A minibinder for the SpoIIAA-like protein of Pontibacter

Our target was a SpoIIAA-like protein from Pontibacter: MVISDSSYALVTYLKEADVLSISWKLKPDTDQFRNLYWQVLQFVKTNPKICYYSTDISRIGPFDAEQEIWLSREYYPQVSDIIGVDIYAAVIFSEGHFKALVNNYIASQLLPVHDFIHFNYFTDKAEAMDWLLYMQKGQDLAMVAKS

We started from this 72-residue minibinder: MTEKEKGQIIAKELAEEAEELGLSFDEKYDYMWDFFKEYRAKYGGQNPFLASYVLNEVIFSFWRIKIELEAQ

This is the structural model for those sequences.
Amino acid sequence: MVISDSSYALVTYLKEADVLSISWKLKPDTDQFRNLYWQVLQFVKTNPKICYYSTDISRIGPFDAEQEIWLSREYYPQVSDIIGVDIYAAVIFSEGHFKALVNNYIASQLLPVHDFIHFNYFTDKAEAMDWLLYMQKGQDLAMVAKS
Amino acid sequence: MTEKEKGQIIAKELAEEAEELGLSFDEKYDYMWDFFKEYRAKYGGQNPFLASYVLNEVIFSFWRIKIELEAQ
Repeated sequence: MVISDSSYALVTYLKEADVLSISWKLKPDTDQFRNLYWQVLQFVKTNPKICYYSTDISRIGPFDAEQEIWLSREYYPQVSDIIGVDIYAAVIFSEGHFKALVNNYIASQLLPVHDFIHFNYFTDKAEAMDWLLYMQKGQDLAMVAKS
Repeated sequence: MTEKEKGQIIAKELAEEAEELGLSFDEKYDYMWDFFKEYRAKYGGQNPFLASYVLNEVIFSFWRIKIELEAQ
């Protein structure tokens, strides 16, 4: 199910995998970035049980400091309020962007504030999807054992 | 011990080894990235999620070091 498809990003809900996927195509400006996440937020408001997320930045590299600050201060708290449980986010990046990714220290100033998001980083999209599926199975088994 | 906790230990030991070698910040990039690639090639087929947690903690360790340097 395609939620949004623009020149800069594709947003898809993968119903069979129960994963909301963002694939960045081109580096966005501020309005494009925030508008994409506001569209995702509207979808999350109507689908608050989606706990598994994928973001592919392999074509664009890491976000700018302003973008990371906005996500942390404006976006993630609203997602947390809507979903009410921990979420799992796979980030797919290019090996060629490794140094740029680790130099994005503004993101690391903000990460400890949002421990309800379990980030994991991958250079292979198939491995990211396998990890999200594995986390789903682990939670399903825990729910069955408790019932 | 969880796979995440195992990854944290491996990444911490790697960072300590890089310090003992006296590597510059830039040299640490190549050292830790090369370690991760070799680790994944050798063990990733057996335990791919441990390899990804090691990568994750390597990234986080660089971010923490950067924060400390900028705070000085």

The binder's second and third helices lay across a site built from helices and strands. Here the target offered a hydrophobic patch, F93, F98, V102 and Y121, with polar N120 alongside, charged E95 and K99 nearby, and aromatic Y105, W131 and Y134 farther out. Every structure and effect on binding here came from computation, not experiment. I'll call the best design at each stage the template.

Trial 1. The prediction for I59Y was weaker binding. The binder's I59 had nestled among target F93, F98, V102 and Y121, and the variant could not be placed reliably. Tyrosine was probably too bulky or too polar for that hydrophobic spot, and isoleucine stayed.

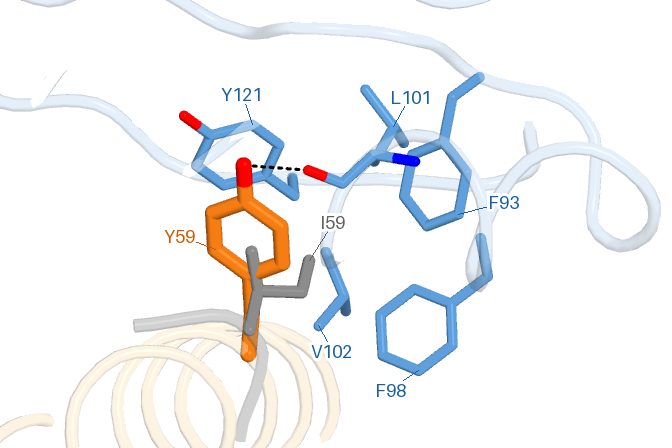
I59Y, with the old side chain gray, the new one orange, and target F93, F98, L101, V102 and Y121 blue. The close-ups each come from a single predicted structure, whose polar contacts are dashed; the text goes by what most predictions agree on, which may be fewer bonds.

Trial 2. With F62L and K66L, the modelled grip was tighter than before, and this variant became the template. Binder L62 kept target V102 and added F98, while L66 kept target Y105 but gave up lysine's hydrogen bond to N103. Leucines may have suited this largely nonpolar surface, though neither substitution could be credited alone.

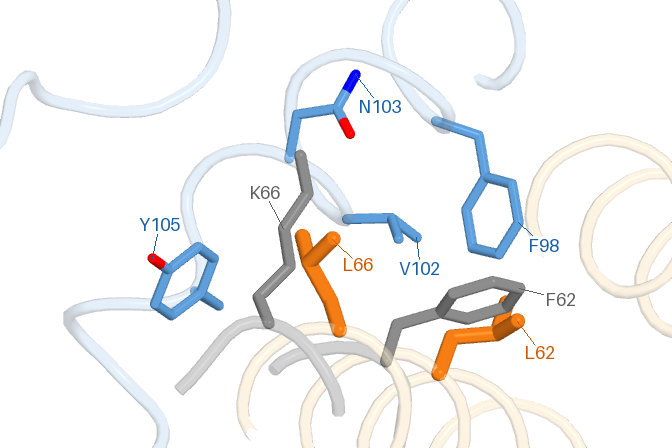
F62L and K66L beside target F98, V102, N103 and Y105.

Trial 3. When the binder carried R40Y and W63N, its predicted affinity fell sharply, and both were dropped. Binder R40 had formed a salt bridge with target E95 and a hydrogen bond with T123. Binder W63 had combined broad packing with hydrogen bonding to the target backbone at L101 and V102. No dependable structure emerged, and either substitution could have been responsible.

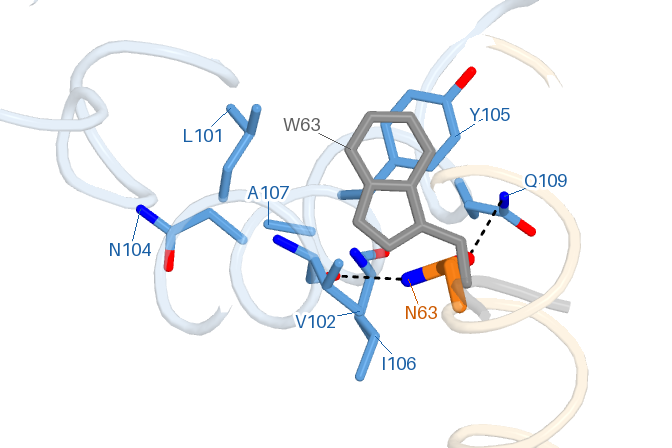
W63N with target residues including L101, V102 and Y105.

Trial 4. For L55V, the computed verdict was much weaker binding, so leucine remained. Binder L55 had rested on target F93. The shorter valine may have failed to reach that ring, but the variant's placement was too uncertain to tell.

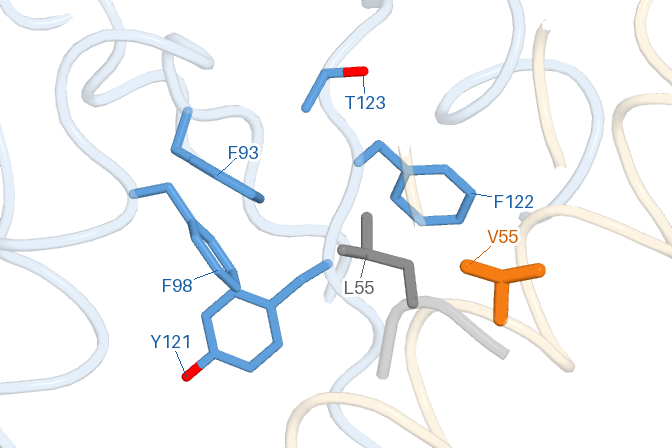
L55V, laid onto the template's pose, near target F93, F98 and Y121.

Trial 5. Once F60S was made, the binder was expected to hold about as tightly as the template, which was retained. Binder F60 had only grazed target L111 and Y121, and serine found no lasting contact. The ring apparently contributed little in this template.

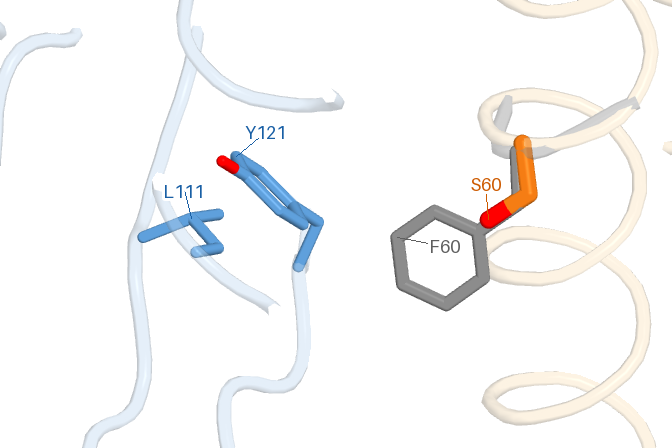
F60S beside target L111 and Y121.

Trial 6. In silico, W63V with E70M lowered predicted affinity greatly, and neither was kept. Binder V63 still touched target V102 and Y105, but its side chain could not donate tryptophan's hydrogen bond to the backbone. Binder position 70 left target Y105 and merely brushed I106. Losing tryptophan was a plausible cause, as in trial 3, but was never tested alone.

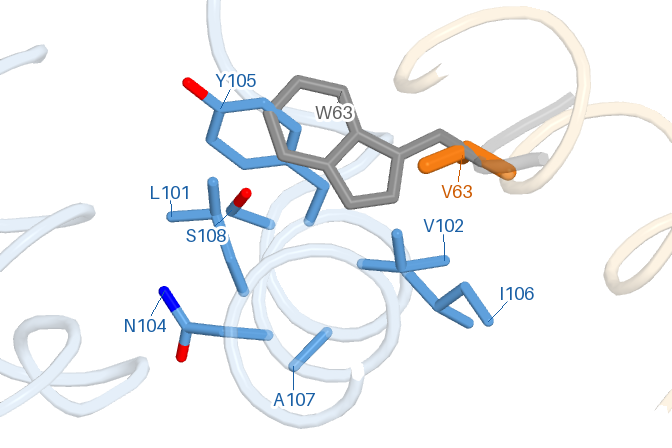
W63V among target L101, V102, Y105 and I106.

Trial 7. The prediction for N56T was much stronger binding, and it entered the template. Like asparagine, binder T56 hydrogen-bonded to target N120 and the backbone of Y121. Nearby, binder Y53 gained packing against target N120 and W131, and binder F60 against Y121. Perhaps the more compact threonine let the helix settle against the strand while preserving those bonds.

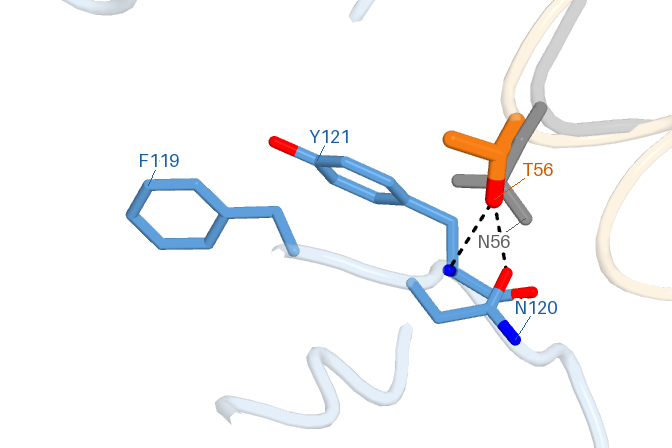
N56T against target F119, N120 and Y121.

Trial 8. With F25T and Y53M, the modelled grip was far looser, so the template stood. Binder F25 had lightly touched target V102, while Y53 had packed against target N120 and W131 and hydrogen-bonded to the latter. Neither replacement kept a stable contact, and the binder shifted on the target. Either lost ring might have mattered.

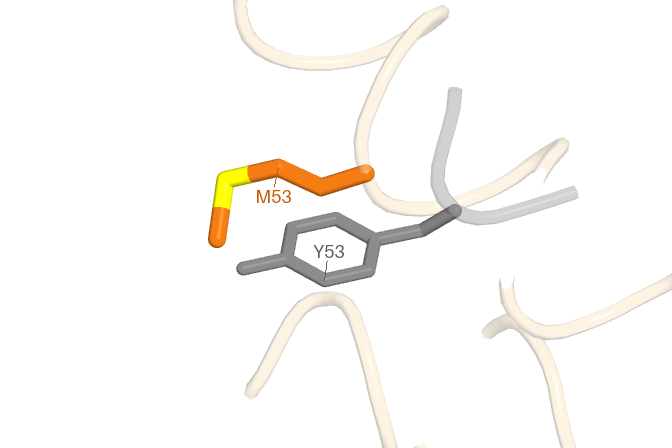
Y53M, with the old binder laid onto the new pose and no target residue near enough to draw.

Trial 9. When the binder carried F49I and I67P, its predicted affinity held roughly steady, and neither was adopted. Binder I49 kept target W131 and Y134 but lost D130, and P67 kept target Y105 but lost Q109. Proline usually disrupts a helix, so its place near the chain's end may have limited the cost.

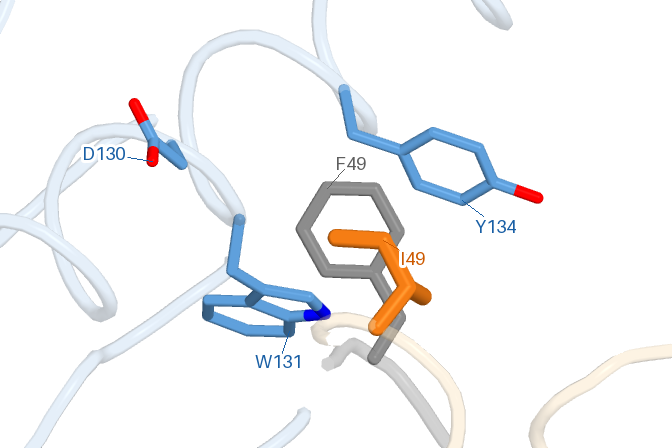
F49I beside target D130, W131 and Y134.

Trial 10. For L55F, the computed verdict was much weaker binding, and leucine again remained. Binder F55 kept target F93 and Y121 and added F98 and T123, so the contacts alone did not explain the result. Taken with L55V, it suggested a space fitted to leucine's size and shape.

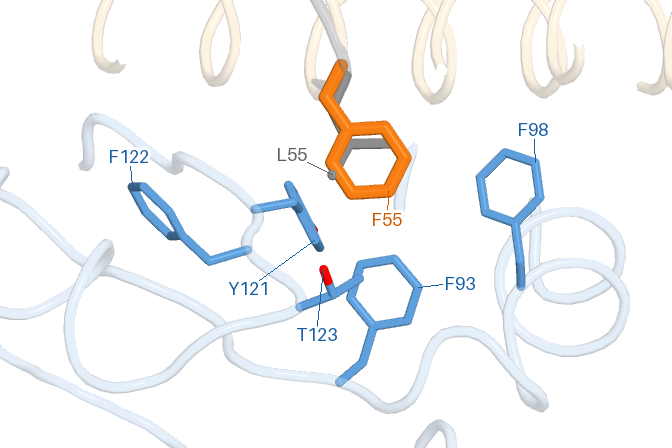
L55F among target F93, F98, Y121 and T123.

Trial 11. Once W33L and F49Y were made, the expected grip was about that of the template, which stayed. Binder L33 retained target F98 without E95, and Y49 retained target W131 and Y134 without D130. Keeping the aromatic partners may have been enough.

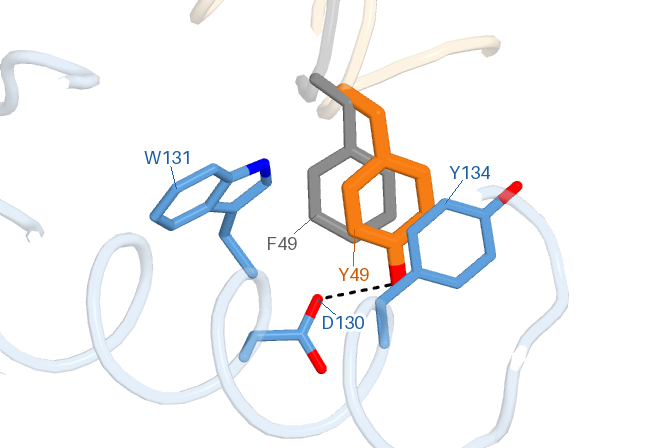
F49Y next to target D130, W131 and Y134.

Trial 12. In silico, W33V left predicted affinity essentially unaltered and was not carried forward. Binder V33 lost target E95 but still met F98, as leucine had. This position seemed to manage with a much smaller hydrophobic side chain.

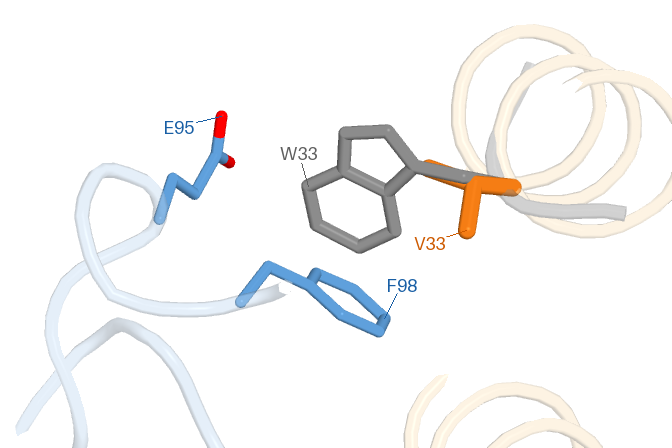
W33V beside target E95 and F98.

Trial 13. The prediction for F25Q was much weaker binding, so phenylalanine stayed. Binder F25 had only skimmed target V102, and losing that hardly explained so large an effect. But binder Y29 also lost its packing on target F98 and its hydrogen bond to K99's backbone. The ring may have supported neighbouring side chains, which would also fit the result with F25T in trial 8.

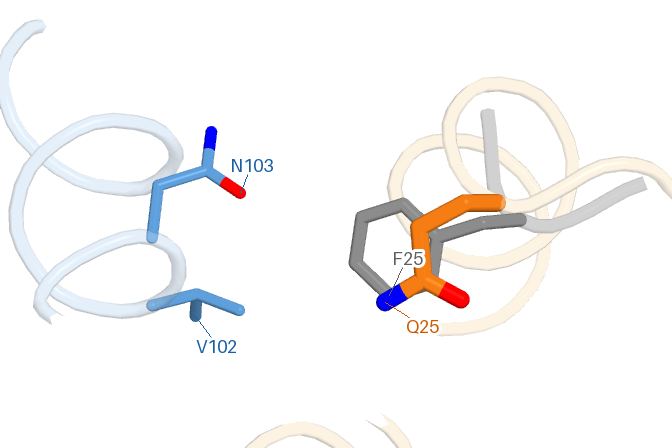
F25Q near target V102 and N103.

Trial 14. The F49W variant's modelled grip was looser, and it was set aside. Binder W49 met the same target residues as phenylalanine, D130, W131 and Y134, leaving no obvious explanation. Since variants with isoleucine or tyrosine were tolerated, tryptophan may simply have been too large.

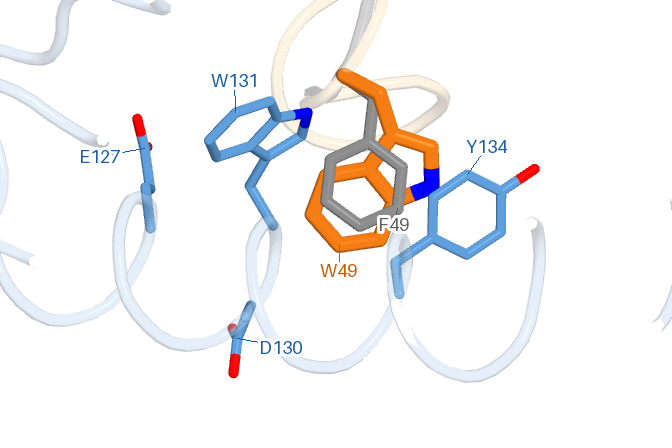
F49W with target E127, D130, W131 and Y134.

Trial 15. When the binder carried Y29F, its predicted affinity stayed about level, and the template was unchanged. Binder F29 still lay against target F98, K99 and V102, without the hydrogen bond to K99's backbone. Tyrosine's hydroxyl therefore appeared dispensable.

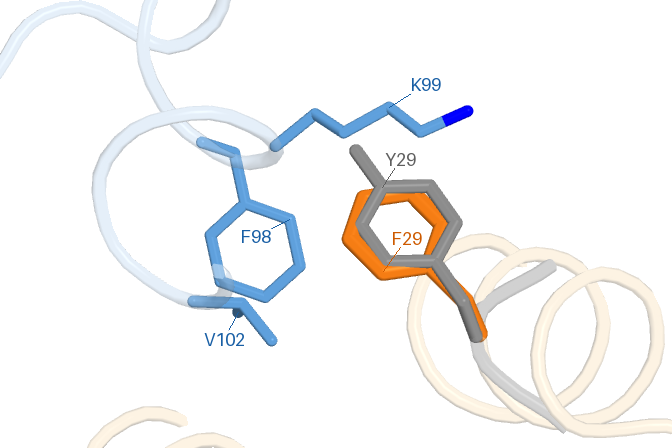
Y29F against target F98, K99 and V102.

Trial 16. For L62V, the computed verdict was much weaker binding, and leucine was kept. Binder V62 reached target V102 but no longer F98, and binder Y29 lost F98 too. Valine was probably too short to cover this patch, and it is also less favorable in a helix.

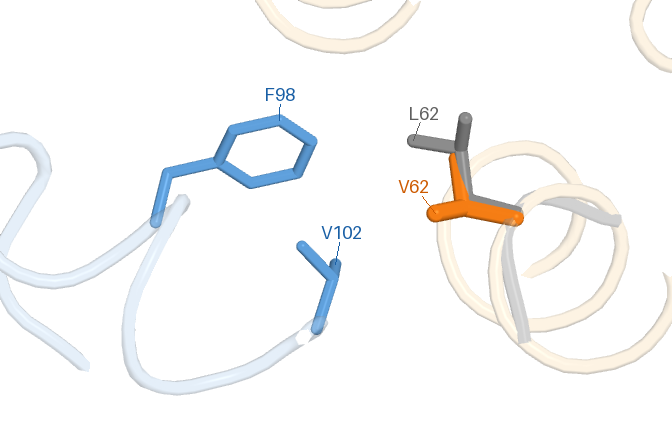
L62V beside target F98 and V102.

Trial 17. Once Y29I was made, the binder was expected to grip more tightly, and it became the template. Binder I29 gave up the backbone hydrogen bond but kept target F98, K99 and V102. Among other gains and losses, binder D30 formed a salt bridge with target K99, and binder I59 reached V102. Since removing the hydroxyl alone had been neutral, isoleucine's smaller, branched shape was the likelier benefit.

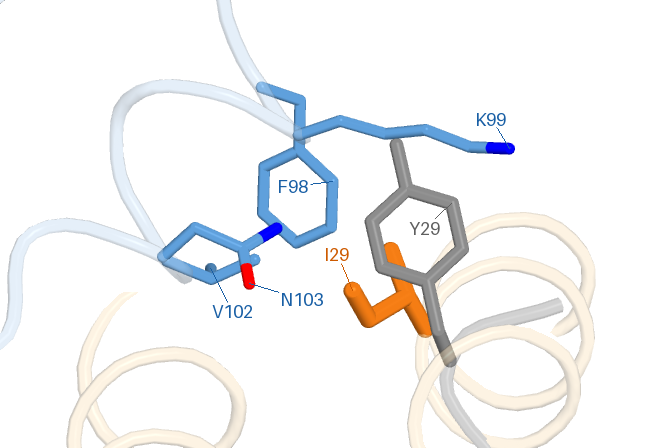
Y29I with target F98, K99, V102 and N103.

Trial 18. In silico, Y53F made little difference to predicted affinity, and tyrosine remained. Binder F53 stayed against target N120 but lost the hydrogen bond to W131, suggesting that this bond added little.

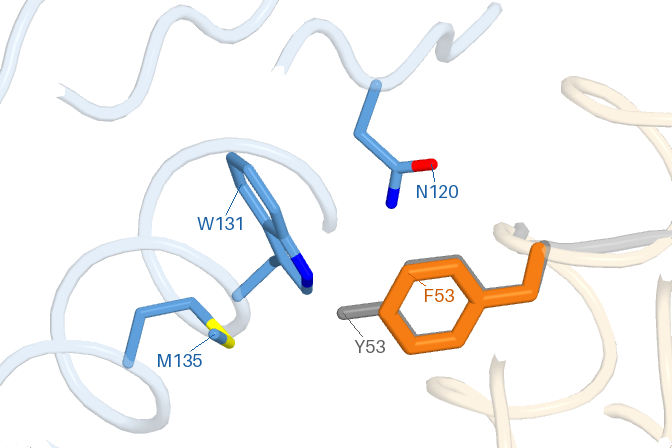
Y53F near target N120, W131 and M135.

The best design thus carried Y29I, N56T, F62L and K66L. It was predicted to bind far better than the start, with a confidently modelled interface.

Its sequence was: MTEKEKGQIIAKELAEEAEELGLSFDEKIDYMWDFFKEYRAKYGGQNPFLASYVLTEVIFSLWRILIELEAQ

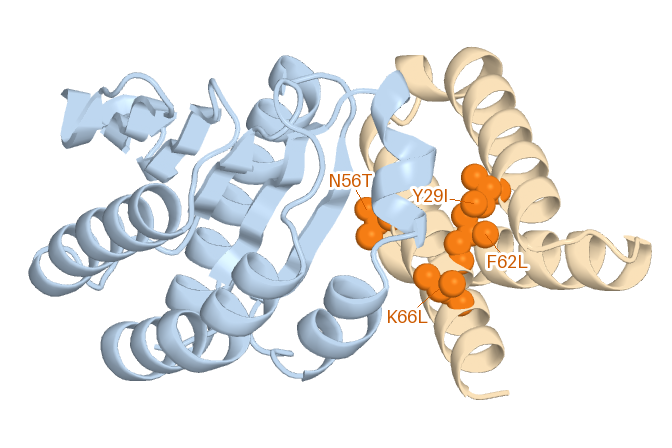
The final complex, with the target pale blue, the binder pale orange, and the side chains changed by Y29I, N56T, F62L and K66L as orange spheres.

So what did this target want? The predictions favored closely fitting aliphatic side chains over target F93, F98, V102 and Y121: isoleucine at binder positions 29 and 59, and leucine at 55 and 62, with L62 introduced alongside L66. Against the target strand at N120 and Y121, they favored a compact hydrogen-bonding threonine at binder position 56. They also supported keeping binder F25, despite its slight contact, and probably W63, which bonded to the target backbone.

The predictions were more permissive elsewhere on the binder, accepting smaller hydrophobic residues at 33, phenylalanine or tyrosine at 53, and, in paired substitutions, isoleucine or tyrosine at 49. They argued against valine at 55 or 62, phenylalanine at 55, tyrosine at 59, tryptophan at 49 and a polar residue at 25. Overall, they favored side chains of fitting size and shape over those that simply touched more of the target.